# Mutating an antibody Fv against an Amycolatopsis PASTA domain protein

The starting design is an antibody Fv that sits on its target, a PASTA domain-containing protein from Amycolatopsis, through its three heavy-chain CDR loops.

Target: MAKDNVSRKLNYGGSRQPVPKLVGLTAESALAASARAGVPVVAAGPGDDPRPLLAEHGTVVRQHPEAGHPLGLSNWVMVWTEQNGASEQEAPRVEGSE

Starting design: VH: EVQLVQSGAEVKKPGESLRISCKGSGYSITFSNTTWVRQMPGKGLEWMGRIYPYNSETNYSPSFQGHVTISADKSISTAYLQWSSLKASDTAMYYCARLLDTEQGLKQYWGQGTLVTVSS VL: DIQMTQSPSSLSASVGDRVTITCRASQSIGSYLNWYQQKPGKAPKLLIYAASTLQSGVPSRFSGSGSGTDFTLTISSLQPEDFATYYCQQIYNPPSLTFGQGTKVEIK

A model of the two together, with the target as the first chain:
Amino acid sequence: MAKDNVSRKLNYGGSRQPVPKLVGLTAESALAASARAGVPVVAAGPGDDPRPLLAEHGTVVRQHPEAGHPLGLSNWVMVWTEQNGASEQEAPRVEGSE
Amino acid sequence: EVQLVQSGAEVKKPGESLRISCKGSGYSITFSNTTWVRQMPGKGLEWMGRIYPYNSETNYSPSFQGHVTISADKSISTAYLQWSSLKASDTAMYYCARLLDTEQGLKQYWGQGTLVTVSS
Amino acid sequence: DIQMTQSPSSLSASVGDRVTITCRASQSIGSYLNWYQQKPGKAPKLLIYAASTLQSGVPSRFSGSGSGTDFTLTISSLQPEDFATYYCQQIYNPPSLTFGQGTKVEIK
């Protein structure tokens, strides 16, 4: 029942370990949390290309997959980070996404 | 542009070794699985195995475990499929693939294929 | 390993026909099933993932349904460019992500 609610996003070719909660953490803390969980974390690059997450990238504002969900075929959790408004290129320009 | 480019066709004899390659461009292969798929002449697709280059984690189909080696060199964005001793039954087309489960859906990238012919 | 059995192995149909291809898993795989199209001499192309989600850029005449063990790919109105072989693949039980044996669709 509850598993069927998330099946659209899941393609297994890797670990089924639950994704940790990273939203709200600094990149440094997210790296540490991901290491403790054994779940790789990557930063979102242009076109959602996975890039190294670096400690200086700021605060995690969004992640995929969501916390508690299993990993997908990509075998990592991707995060989007923001610094004090200076890195707004990736910030949503449209609230609520159309 | 994201591409997977495979090494060229090979003609070998039984017992010879071989390594074929799959080079990614337009993305880092470090953080994505590279999958190998075999297709014997006139036959269907067979999943062989995959590698996650970040930590070299590898999984093999039981049918290929011990017969092939999958590896990667992150510094040149290249994954490899390797035989230490080819058999005639290894004659096939070999594809590499990258499938990503992203927030915006599944993205797919396939190499063009490498034909391997093993005959005496 | 999870065995994937496709039916039929081949079929011939006319442009405009509704075509149905089935795939059965030897055990429940939930909705963890992909469908691929492969044309001669080309790499496979993903059509549908998660049993029913249409990949971006794939024509809407393609659809997928099913969960558990029984899955169906439907082409609502066959076109000349749909001549190809179709494969299902279970993506439920790593590391072995088994393909079905394929279904060849020929246009009359």

Binder residues are marked VH or VL and numbered sequentially along each chain; unmarked residues belong to the target. Every structure and binding outcome here is computed, not measured.

In CDR-H1, VH F31 lies against V42, P50, R51 and P52. VH Y52 and VH L100 both contact W76, while VH L99 rests on L73. CDR-H3 also supplies salt bridges from VH R98 to D49 and from VH E103 to R62.

## VH Y52→L / VH R98→S

VH Y52 in CDR-H2 rests against P40 and W76, and VH R98 pairs with D49. It would seem that leucine and serine here leave predicted affinity lower, so the starting design remains the current lead.

The variant has no reliable pose. Losing an aromatic ring or a salt bridge could each account for the drop.

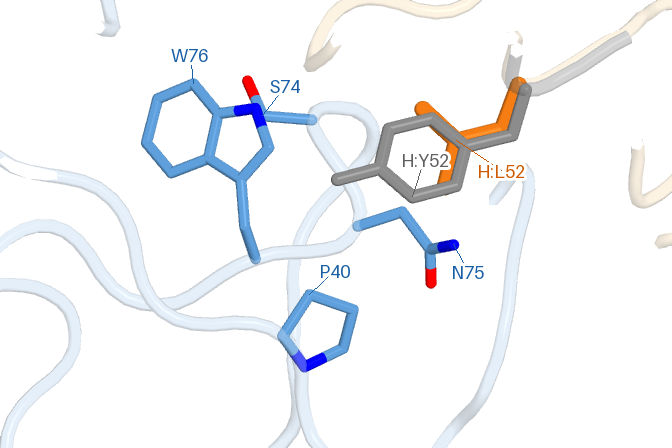
VH Y52→L overlaid on the earlier pose, with the old side chain gray, the new one orange, and target P40, S74, N75 and W76 blue. Throughout, dashed lines are the polar contacts of just the one model drawn; some don't hold up in repeat predictions, and the text doesn't count them.

## VH K107→L / VL Y92→T

VH K107 in CDR-H3 hydrogen-bonds to the G47 backbone, while VL Y92 in CDR-L3 has no consistent contact. As a variant of the current lead, this design is a weaker predicted binder and is dropped.

Its placement is uncertain. A leucine side chain cannot donate the bond to G47, which may contribute.

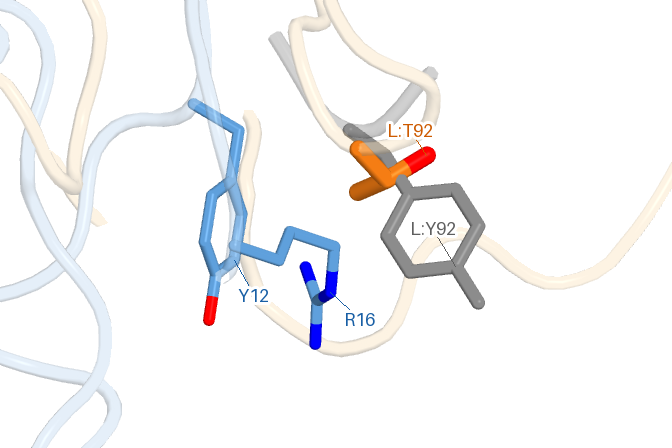
VL Y92→T overlaid on the earlier pose, with target Y12 and R16.

## VH N33→S / VH D101→R

VH N33 in CDR-H1 hydrogen-bonds to the L73 backbone. VH D101 in CDR-H3 touches G72 and bonds to S74 through its own backbone. As far as predicted binding goes, the pair is detrimental and is not kept.

No dependable pose emerges. Serine may be too short to reach L73, or arginine too bulky for that loop.

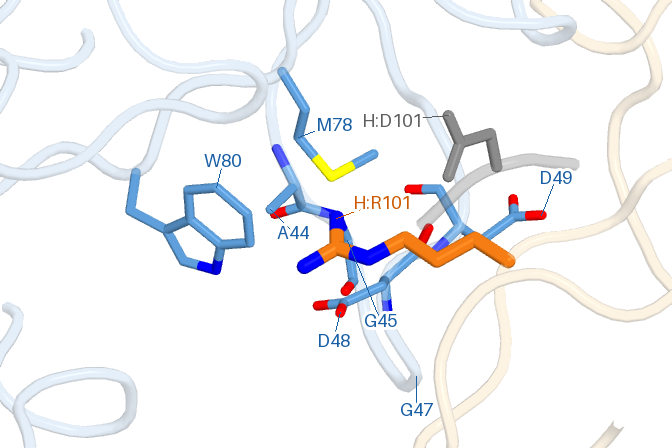
VH D101→R overlaid on the earlier pose, with target residues including G47, D48, D49 and W80.

## VH L100→T / VL Y32→I

Consider VH L100, which leans on W76 from CDR-H3, and VL Y32 in CDR-L1, which has no stable partner. Changing them to threonine and isoleucine hurts predicted binding, and the current lead stands.

This design cannot be placed with confidence either. A smaller, more polar threonine plausibly covers W76 less well.

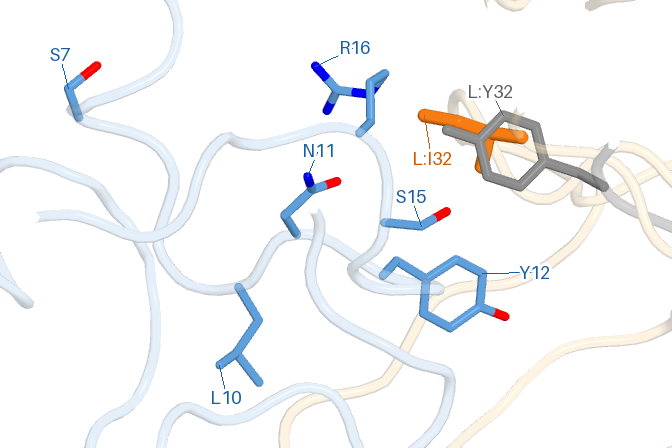
VL Y32→I with target residues including L10, N11 and Y12.

## VH Y52→F / VH T102→S

VH Y52 contacts P40 and W76, and VH T102 in CDR-H3 only grazes H64. These mutations, removing a hydroxyl and a methyl respectively, appear to leave predicted affinity far higher. The design becomes the current lead.

The pose shifts. VH F52 keeps P40 and W76 and adds N75, while VH S102 hydrogen-bonds to D48. VH N33 and VH D101 gain bonds to the backbones of S74 and L73 respectively, though VH K107 releases G47. Trimming the side chains may let the loops seat more closely, but neither mutation can be credited alone.

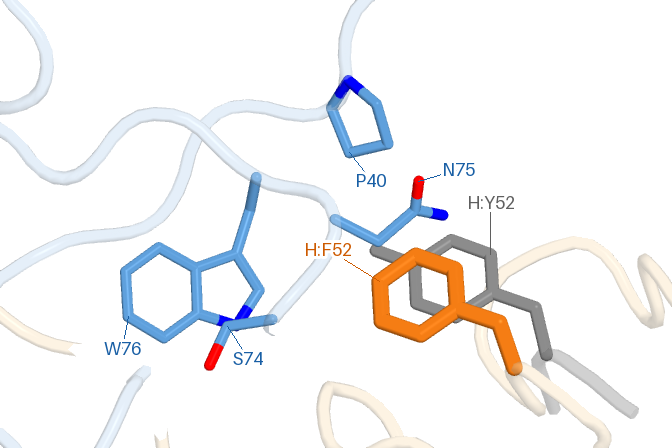
VH Y52→F with target P40, S74, N75 and W76.

## VH R50→Y / VH G105→S

VH R50 in CDR-H2 now lies against Y12; VH G105 in CDR-H3 has no lasting contact. As a variant of the current lead, this is a far weaker predicted binder and is discarded.

VH Y50 hydrogen-bonds to N75, and VH S105 finds no partner. The pose moves, breaking the VH R98 salt bridge and the VH N33 bond to S74, losses that probably outweigh the new bond.

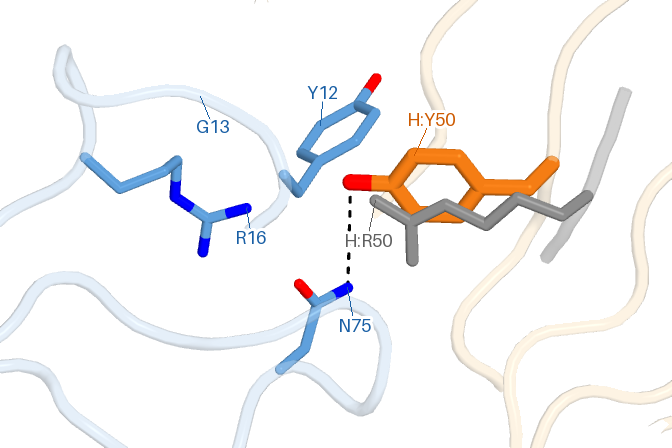
VH R50→Y with target Y12, G13, R16 and N75.

## VL Y32→F / VL P94→M

VL Y32 now touches D4, and VL P94 in CDR-L3 touches L10 and Y12. For predicted binding, the pair is about neutral and is not adopted.

VL F32 meets R8, VL M94 retains Y12, and VL N93 picks up K9. The light chain seems to trade contacts for others of similar worth.

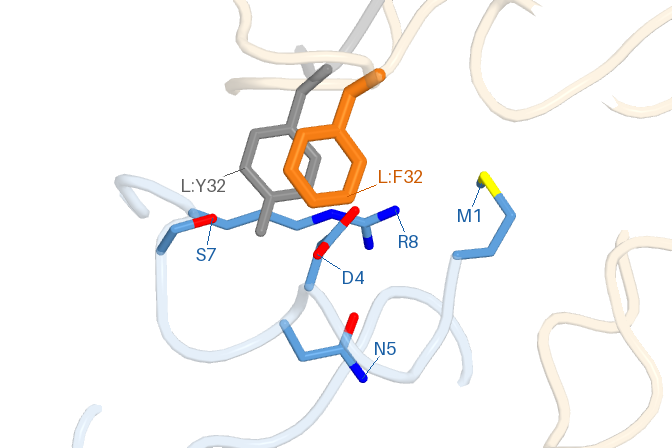
VL Y32→F with target residues including D4, S7 and R8.

## VL S31→D / VL P95→E

Take VL S31 in CDR-L1 and VL P95 in CDR-L3, neither in regular contact with the target. Making both acidic helps predicted binding, and this design becomes the current lead.

VL D31 just brushes R8, and VL E95 has no firm contact. In a shifted pose, VL Y92 reaches G13 and VL P94 reaches R16, while VH R50 leaves Y12 and VH D101 leaves G72. Negative charge may suit this basic stretch (R8, K9, R16), although the new side chains' own contacts explain little.

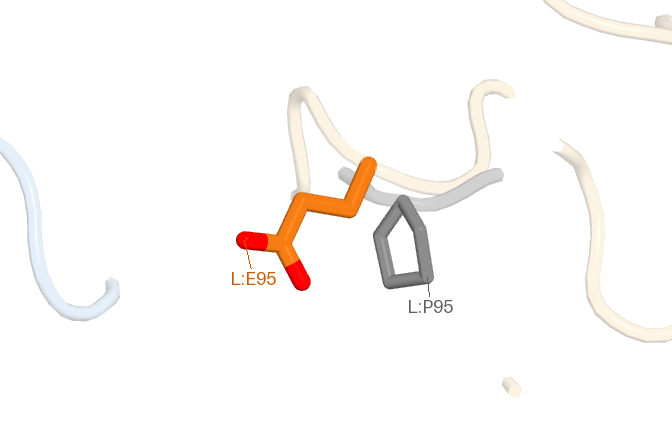
VL P95→E with the old binder overlaid on the new pose and no target residue near enough to draw.

## VL A50→W

VL A50 in CDR-L2 makes no persistent contact. It would seem that tryptophan here leaves predicted affinity higher, and the mutation joins the current lead.

VL W50 lies against R8 and hydrogen-bonds to Y12. VH D101 also gains bonds to Y12 and the S74 backbone and recovers G72. The indole likely fills space that alanine leaves empty, offering arginine a flat face and perhaps steadying Y12 between the two chains.

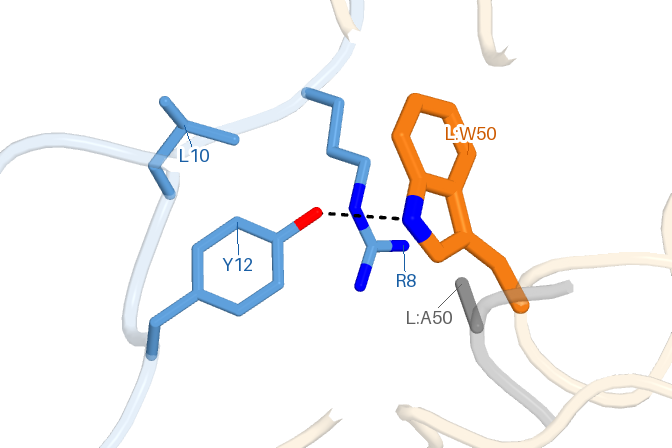
VL A50→W with target R8, L10 and Y12.

## VH D101→H

VH D101 now hydrogen-bonds to Y12, S74 and the backbones of L73 and S74, and touches G72. As a variant of the current lead, the histidine design is a much weaker predicted binder and is dropped.

VH H101 keeps Y12, L73 and its own backbone bond, but loses G72 and the side-chain bonds to S74. VH Q104 also leaves G47, and VL Y92 leaves Y12. A compact carboxylate probably suits this cluster of donors best, consistent with the earlier arginine design.

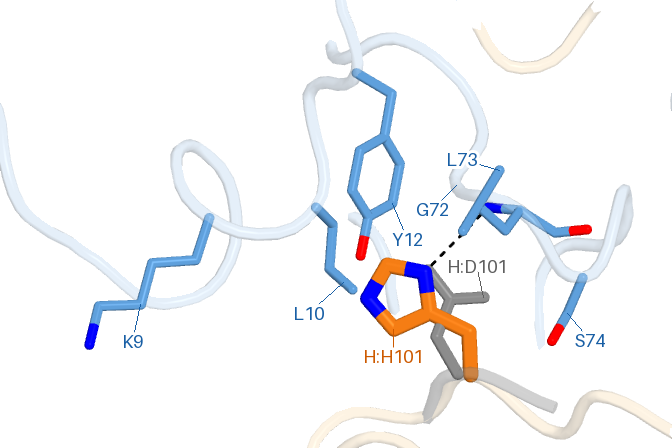
VH D101→H with target residues including Y12, G72, L73 and S74.

## VH F31→Y

VH F31 covers V42, P50, R51 and P52, and its backbone bonds to W76. As far as predicted binding goes, tyrosine is roughly neutral, so phenylalanine stays.

VH Y31 retains all of these except R51, while VH D101 slips off G72. The ring seems to do the work, with no evident benefit from the hydroxyl.

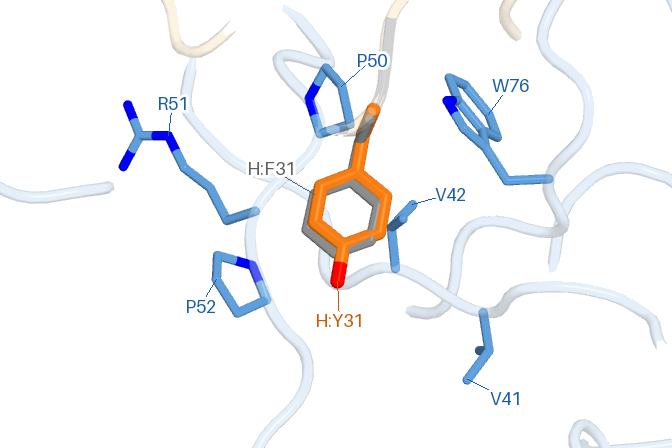
VH F31→Y with target residues including V42, P50, R51 and P52.

## VH F31→G / VH Y54→R

Consider replacing that same ring with glycine while VH Y54, which touches P40 from CDR-H2, becomes arginine. This badly hurts predicted binding, and neither mutation is kept.

No trustworthy pose results. Stripping aromatic cover from the largely nonpolar surface around P40, V42 and P50 is a likely cause, though each mutation's share is unknown.

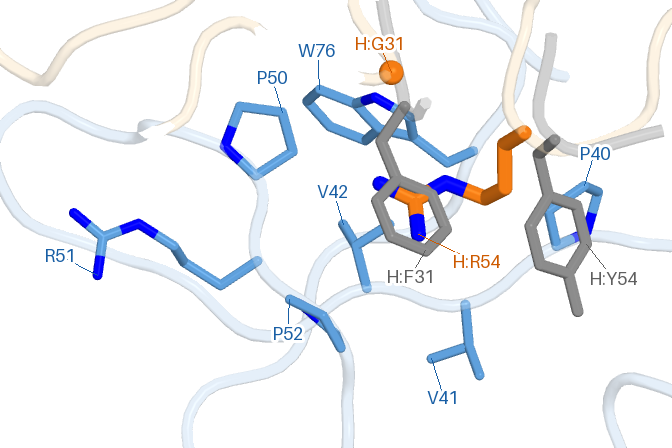
VH F31→G / VH Y54→R overlaid on the earlier pose, with target residues including P40, V42, P50 and W76.

## VH K107→N / VL Y92→L

In the current lead, VH K107 again bonds to G47, while VL Y92 lies on Y12 and G13 and pairs backbone to backbone with G13. The two mutations appear to leave predicted affinity far lower and are discarded.

VH N107 loses its hold, VL L92 merely skims L10, and VH D101 loses bonds to Y12 and S74. Lysine's reach, tyrosine's ring or both may matter; the earlier design at these positions also changes them together.

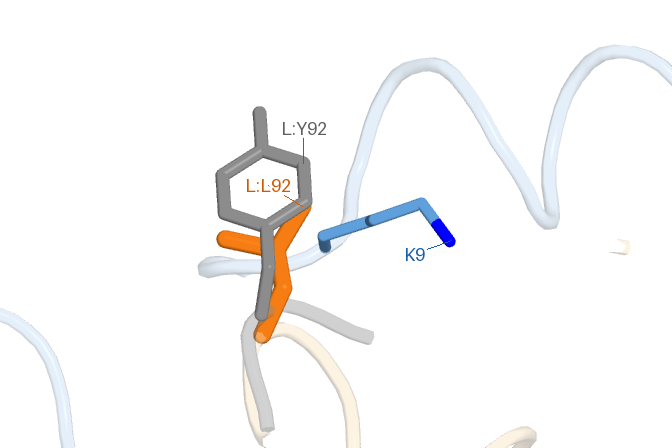
VL Y92→L with the old binder overlaid on the new pose, beside target K9.

## VH S32→G / VL D31→S

VH S32 in CDR-H1 lightly touches P50, and VL D31 now forms a salt bridge with R8. Set against the current lead, this design is a far weaker predicted binder and is not retained.

Neither new residue holds a contact, and CDR-H3 loses the VH R98 salt bridge and VH Q104 contacts with G47 and D48. The missing charge, a looser CDR-H1 or both could be responsible.

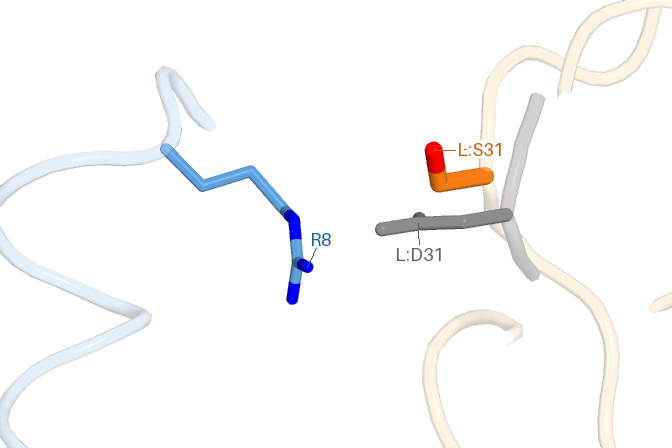
VL D31→S with target R8.

## VH F52→Y / VL I91→V

VH F52 contacts P40, N75 and W76, and VL I91 in CDR-L3 touches L73. For predicted binding, the pair is strongly detrimental, and the current lead stands.

VL V91 still reaches L73, but VH Y52 loses N75. Nearby, VH Y54 leaves P40 and VH E57 loses its bond to N75; the VH D101 bond to Y12 also goes. The restored hydroxyl may unsettle CDR-H2, in keeping with the earlier gain, though valine could contribute.

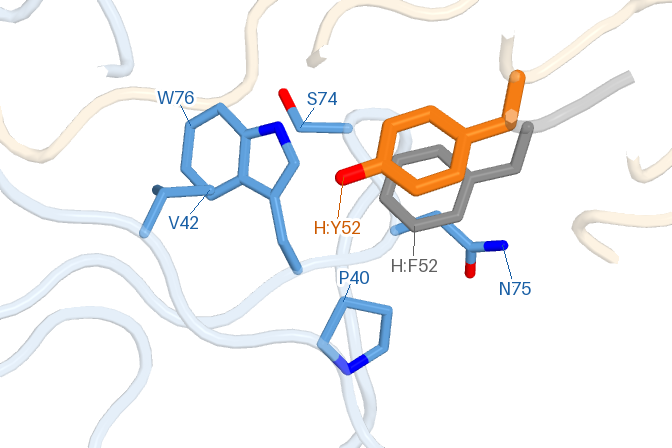
VH F52→Y with target P40, V42, S74, N75 and W76.

## VH Y52→F / VH T102→S / VL S31→D / VL A50→W / VL P95→E

The best design overall carries these five mutations. It is predicted to bind far better than the start, through a confidently modelled interface involving both chains.

Final design: VH: EVQLVQSGAEVKKPGESLRISCKGSGYSITFSNTTWVRQMPGKGLEWMGRIFPYNSETNYSPSFQGHVTISADKSISTAYLQWSSLKASDTAMYYCARLLDSEQGLKQYWGQGTLVTVSS VL: DIQMTQSPSSLSASVGDRVTITCRASQSIGDYLNWYQQKPGKAPKLLIYWASTLQSGVPSRFSGSGSGTDFTLTISSLQPEDFATYYCQQIYNPESLTFGQGTKVEIK

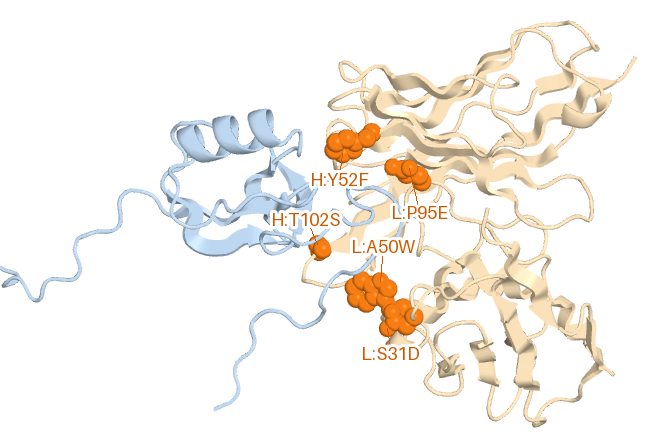
The final complex, with the target pale blue, the binder pale orange and side chains that differ from the start as orange spheres.

## What this target wants from a binder

The predictions favor aromatic and nonpolar cover over P40, V42, P50 and W76: phenylalanine or tyrosine at VH 31, phenylalanine at VH 52, and the existing VH Y54 and VH L100. They favor aspartate at VH 101, linking Y12 to L73 and S74. Around G47 to D49, the modelled partners are polar: VH R98, VH S102, VH Q104 and VH K107. Along R8 to G13, the predictions favor tryptophan at VL 50, an acid at VL 31 and tyrosine at VL 92.

Only VH 31, VH 101 and VL 50 are tested singly; the other preferences rest on paired mutations or modelled contacts. The predictions argue against bulky or basic residues at VH 101, stripping rings from the nonpolar patch, and removing the charged partners of D49 and R8.